The target is the OmpA-like transmembrane region of a protein from Saccharophagus degradans. The site spans several strands and nearby loops, mixing hydrophobic side chains with acidic and other polar ones. All structures here are computed, and every gain, loss or tie is likewise an estimate, not a measurement.

Target sequence: MRKLLTLPFALTLAISAAYYSSSAYAESYLTGSVGSATTTGFAEDSTTLNFGAGARFGDFFALEVSYLDTGEFTASETYNDGQLDNSLKFTGLNVSLIGHLPLSDDLELYGKVGQYFWRADINSYAHADNSSASLRLNDADLTYGGGVLMHLSKQLALKAEYQIIDFAADNDGAFGSTDIASVGFIFKL

Starting design, a 64-residue minibinder: EIKFSKREKKILEEAEKLMKKYFKKNGLPDSEFKEYFKYFKKQFQKSPLESIFNLLYRYAKKNL

A model of the two together, with the target as the first chain:
């Protein structure tokens, strides 16, 4: 069940749920961000992309579903037979509960906790052989973080966020944690 | 006795599938597969991510 069509359907459902929520006691929104991530075992950062939709219930709470792509964490190894490029990438859906603390009409702090339902793509490319091998798995892990939100208008806010994905929550020794610092927007529907 | 987490068991299942594919592709006997996979599990316990990349490296080279 790892078809590309699964992702568009999940995103469509999230947008539809946000639309229905905005007609009651909640404000629906779209969100997008770009960030930089570090993860256990890799020295180089990766570029993250996050897009999603959510609903804000009153002044203090929101529920958000987003597609989070961590980008590729890469490292090059040199062996007797040549250079090897190793990579690790996570993609998937993040479902978050967000708590807001409005500091003023324009500025809010927020915290978030969520569950990241992910796929890992682990790949090794051998330059001398011009070939690759890969391993793939799916699972889910806790996320948490927080940030600041600056309202620019009734419809647009900017956000800066720091988030942690705790891949080691079940004492898994293969993956540690991933830290993401990002900037983005909220567009109210 | 070596104990693995639920996630580690999932990873080992995928690694086993890849090793089986490699051994079948190269006509290697099941007895050698079992011994090699036993050795791989010991290395995986010590250094999981490194072991995965070493496995992938070996099979990436063999695609020629």
């Amino acid at each position: 069940m790892r078809k590309l069509l699964t992702l568009p359907f999940a995103l469509t459902l999230a947008i539809s749920a946000a639309y229905y929520s905005s007609s009651a006691y909640a404000e629906s929104y779209l969100t997008g961000s770009v960030g930089s991530a570090t993860t256990t075992g890799f020295a180089e950062d990766s570029t993250t992309l996050n897009f999603g939709a959510g609903a804000r219930f009153g002044d203090f709470f929101a529920l958000e579903v987003s597609y989070l792509d961590t980008g590729e964490f890469t490292a090059s190894e040199t062996y007797n037979d040549g250079q090897l490029d190793n990579s690790l990438k996570f993609t998937g859906l993040n479902v978050s509960l967000i708590g807001h603390l409005p500091l003023s009409d324009d500025l809010e702090l927020y915290g978030k906790v969520g569950q990241y339902f992910w796929r890992a793509d682990i790949n090794s490319y051998a330059h001398a052989d011009n070939s690759s091998a890969s391993l793939r798995l799916n699972d889910a892990d806790l996320t948490y973080g927080g940030g600041v939100l600056m309202h620019l208008s009734k419809q647009l806010a900017l956000k800066a966020e720091y988030q942690i994905i705790d891949f080691a929550a079940d004492n898994d020794g293969a993956f540690g944690s991933t830290d993401i610092a990002s900037v983005g927007f909220i567009f109210k529907l | 006795e070596i104990k693995f987490s639920k996630r580690e068991k999932k990873i080992l299942e995928e690694a086993e599938k890849l090793m089986k594919k490699y051994f079948k592709k190269n006509g290697l006997p099941d007895s050698e597969f079992k011994e090699y996979f036993k050795y791989f599990k010991k290395q995986f316990q010590k250094s999981p991510l490194e072991s995965i990349f070493n496995l992938l490296y070996r099979y990436a080279k063999k695609n020629l």

The binder meets the target mainly through helices 1 and 3. Each step modifies the best design so far, and its substitutions are carried forward only if it improves on that design.

## Step 1

Computationally, the binder carrying R7K/E8L binds less well than the starting design. In helix 1, Lys7 keeps arginine's salt bridges to target Asp139 and Asp141 but loses target Asp172 and the backbone hydrogen bond to Phe167. Leu8 removes a like-charge pairing and rests against target Asp172, Gly173 and Ala174. Losing arginine's branched network may outweigh that relief, though the effects are not separated.

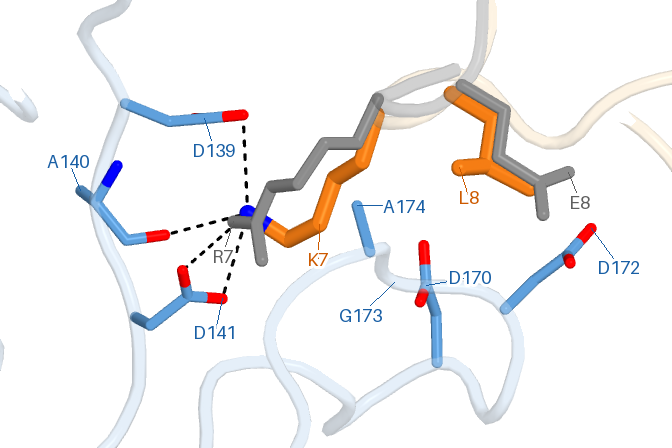
R7K/E8L near target Asp139, Asp141 and Asp172, with old side chains in gray, new ones in orange and target residues in blue. Throughout, dashed lines are the polar contacts of just the one model drawn; the description keeps to bonds found in a majority of the models.

## Step 2

When K61L is modeled, the complex is stabilized. Late in helix 3, lysine formed a salt bridge with target Asp81; leucine instead lies against target Ala126, Ser131, Ser132 and Ala133. Binder Lys62 takes over the bridge, while binder Ala60 loses its contacts with target Ser131 and Ser132. Covering these small residues without sacrificing the charge pair probably explains the gain. K61L is kept.

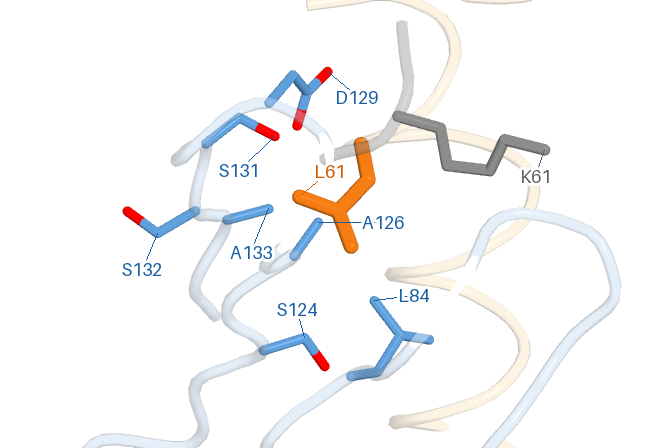
K61L beside target Ala126, Ser131, Ser132 and Ala133.

## Step 3

The call for K20L is that predicted binding is flat. Neither side chain at this helix 1 position makes a lasting contact with the target, and Lys20 stays.

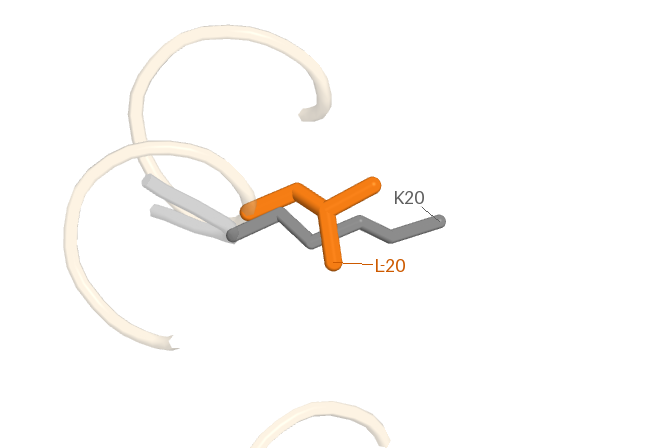
K20L, with no target residue close enough to be drawn.

## Step 4

With E14S/L49M/F53L/Y57H, predicted binding deteriorates sharply. Ser14 still touches target Leu135, and Met49 extends from target Phe42 to Ile122 and Phe175. However, Leu53 retains only Asn86 from phenylalanine's target patch, and His57 loses target Tyr79 and the hydrogen bond to Asp81. Shrinking both large aromatics of helix 3 is a plausible cause.

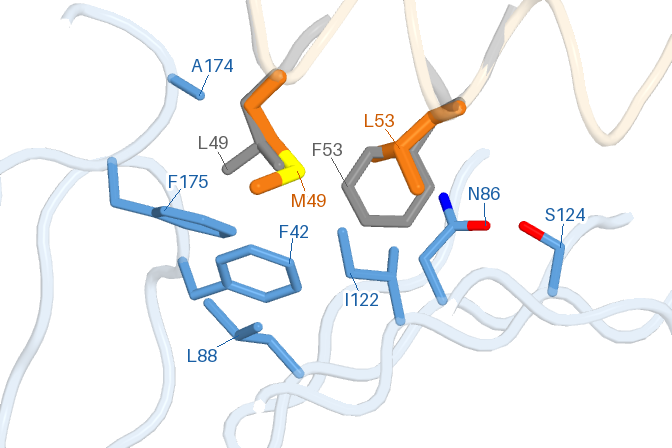
F53L and L49M near target Phe42, Asn86, Ile122 and Phe175.

## Step 5

The binder carrying S5R compares unfavorably with the best design so far in computed binding. Ser5, in the loop before helix 1, hydrogen-bonds to target Asp172; arginine leans on that residue without forming a salt bridge. The lost bond may matter, and an opposite charge nearby evidently does not guarantee pairing.

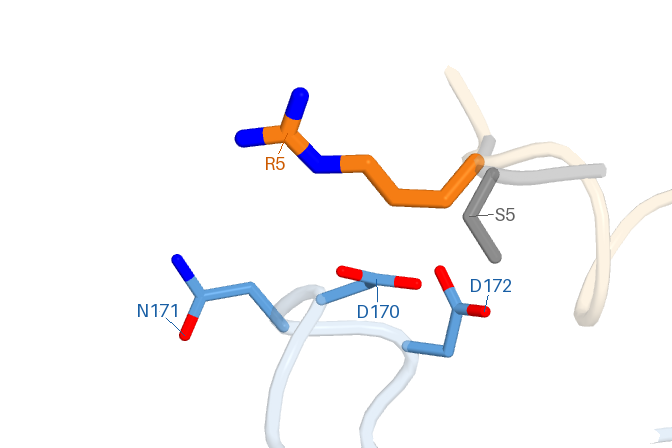
S5R beside target Asp170, Asn171 and Asp172.

## Step 6

Modeling L18I/E50Q yields a more stable complex. In helix 1, Ile18 grazes target Ser134 and Leu135, where leucine made no lasting contact. In helix 3, the previously unengaged position 50 now hydrogen-bonds to target Glu77, plausibly because a neutral amide suits an acidic neighbor better than glutamate does. Either could be responsible, and both are kept.

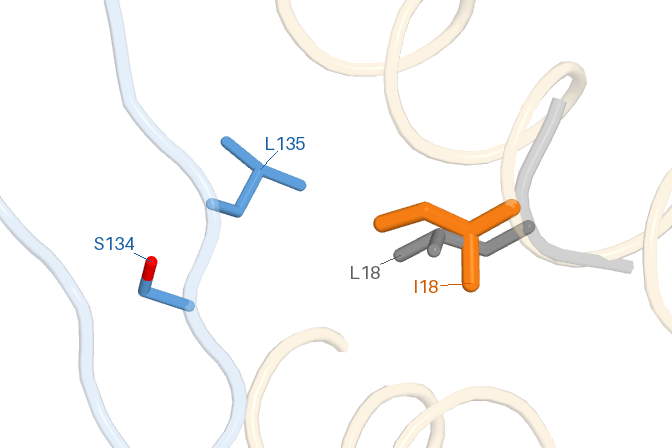
L18I beside target Ser134 and Leu135.

## Step 7

For E14I/Q50N/L56H/A60M, the forecast is that binding is far down. Ile14 still meets target Leu135, and Met60 presses more fully on target Ala133, but the shorter Asn50 loses the bond to target Glu77. His56 keeps leucine's neighbors and adds a hydrogen bond to target Ser124. A polar ring may fit poorly there, but the contacts do not explain so large a drop.

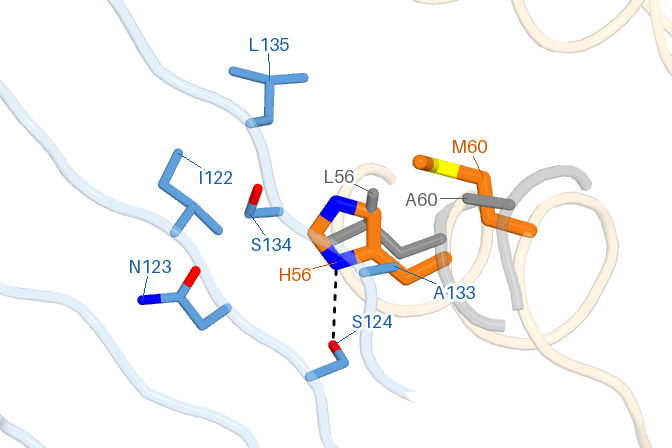
L56H and A60M near target Ile122, Ser124, Ala133 and Leu135.

## Step 8

R7K/E8K/L49S/L61K greatly weakens predicted binding, and no reliable bound arrangement emerges. The substitutions disturb Arg7's network with the target aspartates, Leu49's contact with target Phe42 and Ile122, and Leu61's contact around target Ala133. Position 8, beside target Asp172, also reverses charge. The individual costs cannot be assigned.

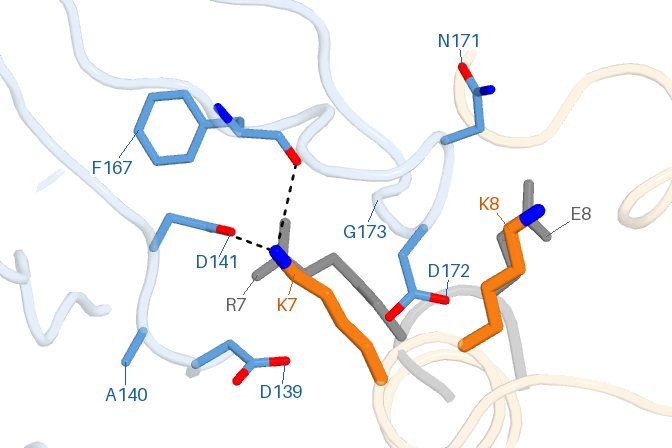
R7K and E8K near target Asp139, Asp141 and Asp172.

## Step 9

In the calculations, the K42E binder binds comparably to the best design so far. This helix 2 position engages the target with neither charge, which probably explains the indifference. Lys42 stays.

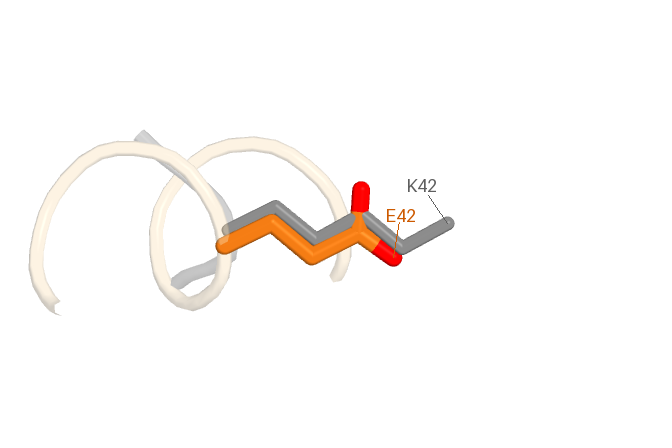
K42E, with no target residue near enough to appear.

## Step 10

When N54D is modeled, the stability of the complex is essentially unaffected. Aspartate preserves this helix 3 position's hydrogen bond to target Tyr79 but brings a like charge near target Glu77. Any repulsion seems small, or is offset by binder Leu61 newly touching target Leu84. Asn54 stays.

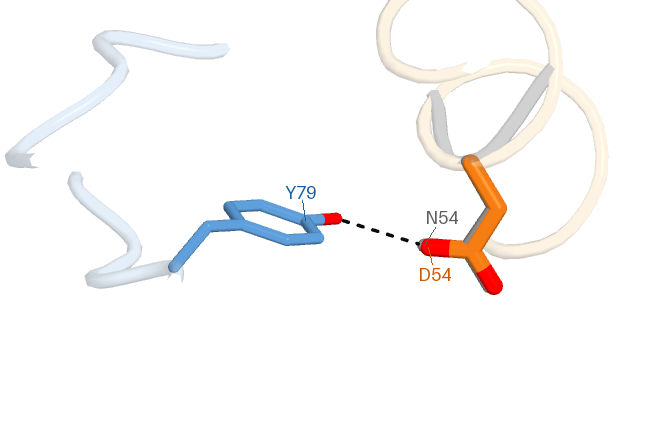
N54D beside target Tyr79.

## Step 11

The estimate for R7Y/A15L/Y57L/L61R is that binding falls steeply, with no dependable placement on the target. Tyr7 cannot form arginine's salt bridges, Leu57 lacks the hydroxyl suited to target Asp81, and Arg61 puts charge where leucine packed. Leu15 adds bulk where alanine skimmed target Leu135. Any of these might contribute.

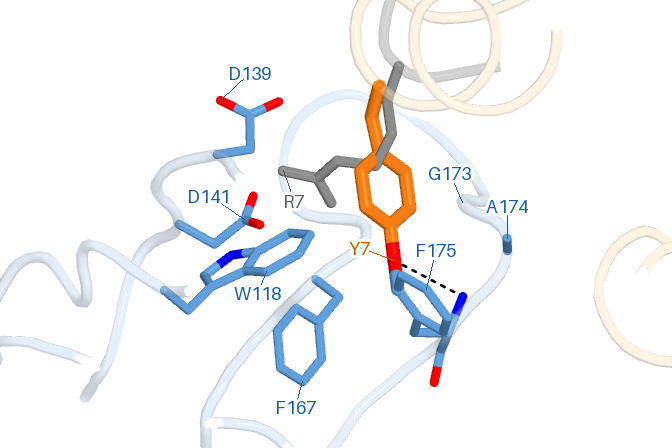
R7Y near target Trp118, Asp139, Asp141 and Phe167.

## Step 12

With R7A/L64Y, computed binding worsens greatly. Ala7 touches target Leu137, Asn138 and Asp139, but the salt bridges and the backbone bond to target Phe167 disappear. At the binder's C-terminus, Tyr64 loses leucine's contact with target Ser131. Arginine's much richer network is the likelier loss to matter.

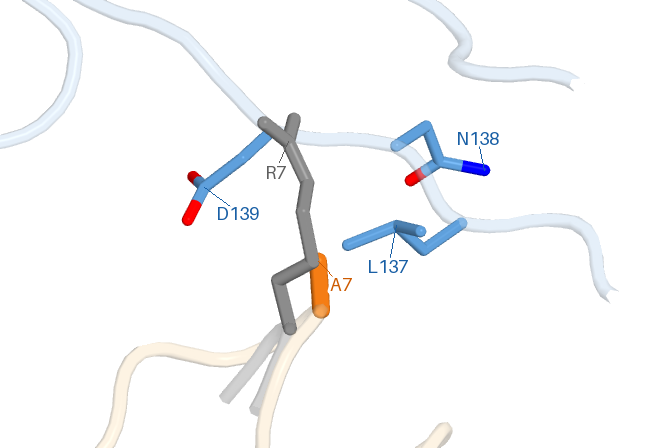
R7A near target Leu137, Asn138 and Asp139, with the old binder laid onto the new pose.

## Step 13

Computationally, the binder carrying F53Q binds far less well than the best design so far. Phenylalanine spans target Phe42, Asn86, Ser87 and Ile122, whereas glutamine holds only Asn86. Binder Gln50 and Asn54 also lose their hydrogen bonds to the target. Leucine retreated the same way in step 4, suggesting that this patch needs a broad ring as well as hydrophobicity.

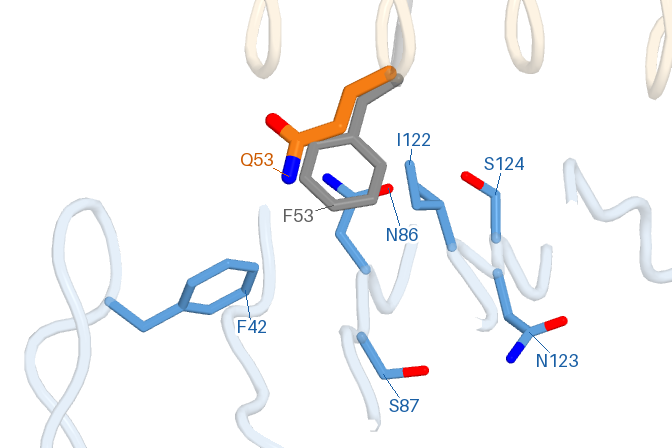
F53Q among target Phe42, Asn86, Ser87 and Ile122.

## Step 14

Modeling R7D/E14K/I18H/L56I severely destabilizes the complex and leaves its geometry uncertain. Asp7 puts negative charge at a position that faced the target aspartates, a likely source of repulsion. Lys14 and His18 alter the helix 1 residues beside target Leu135, and Ile56 changes the shape presented to target Ile122 and Ala133. Their shares remain unknown.

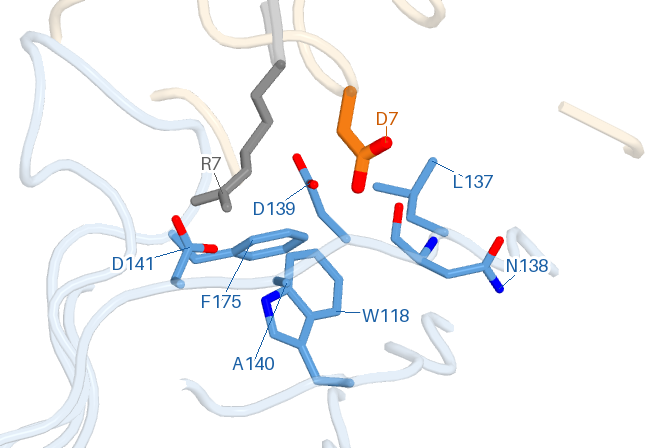
R7D near target Trp118, Asp139 and Asp141.

## Step 15

For R7K/I52F/L56K/L61Y, predicted binding is sharply down, and the binder shifts on the target. Lys7 keeps salt bridges to target Asp141 and Asp172, and Phe52 still covers target Ile122 and Leu135. Lys56 trades leucine's broad packing for a hydrogen bond to target Ser131, while Tyr61 leaves leucine's patch for target Asn80. Losing both leucines plausibly unseats helix 3.

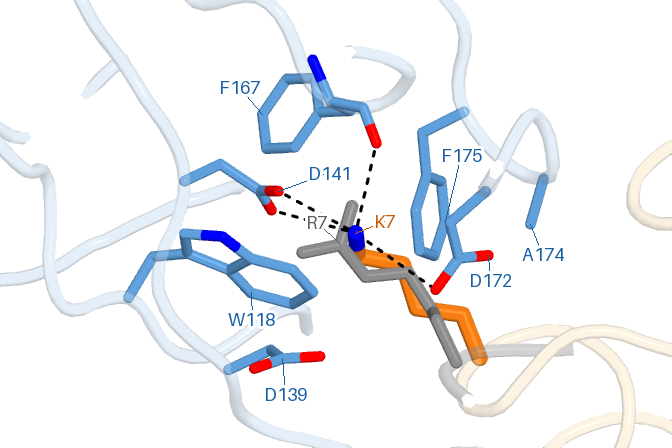
R7K near target Trp118, Asp141, Phe167 and Asp172.

## Step 16

With K38D/Y59F/A60G/L64Q, predicted binding improves over the best design so far. Positions 38 and 59 have no lasting target contact before or after, Gly60 brushes target Ala133 as alanine did, and Gln64 lets go of target Ser131. Binder Leu61 regains target Ala126, while binder Gln50 and Asn54 lose their hydrogen bonds. These contacts do not clearly explain the gain. All four substitutions are kept.

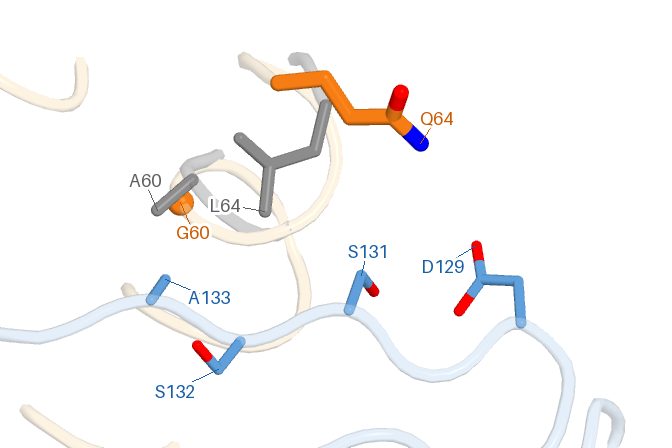
L64Q and A60G near target Asp129, Ser131, Ser132 and Ala133.

## Step 17

The binder carrying S5Y/K10Y/I11F/Y57M compares very unfavorably in computed binding. The new aromatics add contacts: Tyr5 with target Asn171, Tyr10 with target Leu137, and Phe11 with target Trp118, Ala174 and Phe175. Yet binder Arg7 loses target Trp118, and Met57, though still against target Tyr79 and Leu84, gives up the hydrogen bond to Asp81. Crowding around Arg7 or the missing tyrosine may outweigh the additions.

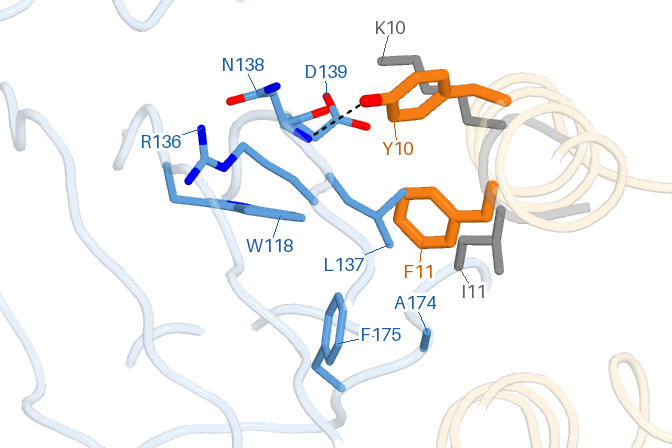
I11F and K10Y near target Trp118, Leu137, Asn138 and Phe175.

## Step 18

When L56V is modeled, the complex is strongly destabilized. Valine gains target Leu135 but no longer reaches Ile122 or Asn123, and binder Ile52 and Leu61 lose contacts too. The shorter, beta-branched side chain, also less suited to a helix, probably seats helix 3 poorly.

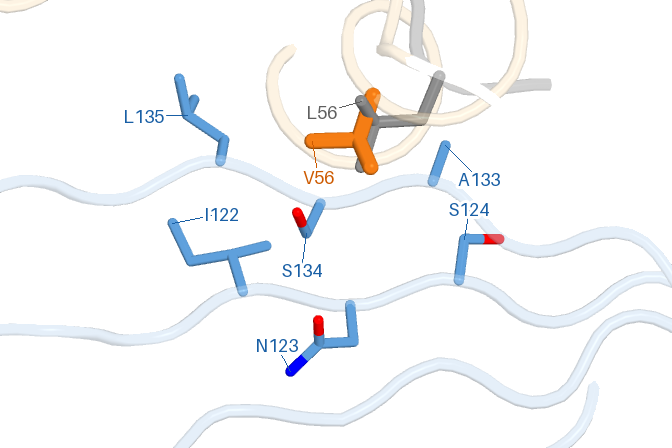
L56V among target Ile122, Ser124, Ala133 and Leu135.

## The resulting design

The best design overall comes from step 16 and carries L18I/K38D/E50Q/Y59F/A60G/L61's leucine (K61L)/L64Q. It is predicted to bind far better than the start, with a confidently modeled interface.

Final sequence: EIKFSKREKKILEEAEKIMKKYFKKNGLPDSEFKEYFDYFKKQFQKSPLQSIFNLLYRFGLKNQ

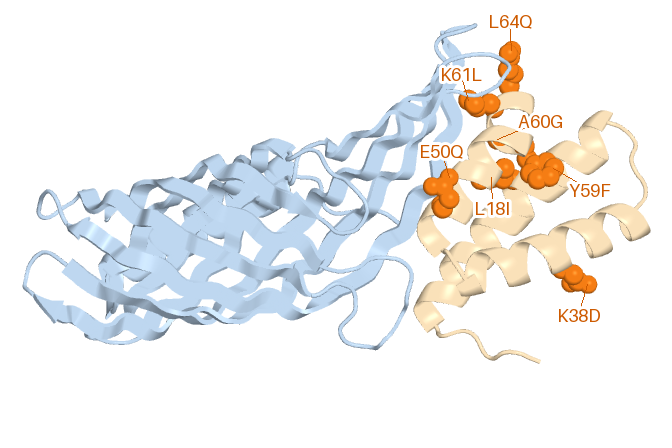
The whole final complex, with the target in pale blue, the binder in pale orange and side chains that differ from the start as orange spheres.

## What this target wants

The predictions favor a charged anchor in helix 1 and a closely fitted, mostly hydrophobic face on helix 3. Binder Arg7 pairs with target Asp139, Asp141 and Asp172 and hydrogen-bonds to nearby backbone. Every design replacing it fares worse, although each also changes something else. Binder Ile11 and Ile18 add hydrophobic contact with target Leu137 and Leu135.

On helix 3, single substitutions support phenylalanine at 53 against target Phe42 and Ile122, leucine at 56 between target Ile122 and Ala133, and leucine at 61 over the small residues from target Ala126 to Ala133. Binder Leu49, Ile52 and Tyr57 complete this face, with Tyr57 and Lys62 engaging target Asp81, though their value is never tested in isolation.

The predictions argue against shrinking binder positions 53 or 56, putting polar side chains at 53, 56 or 61, and replacing Ser5 with arginine. The substitutions tried at binder positions 20, 42 and 54 make little computed difference, and extra contacts alone do not reliably improve a design.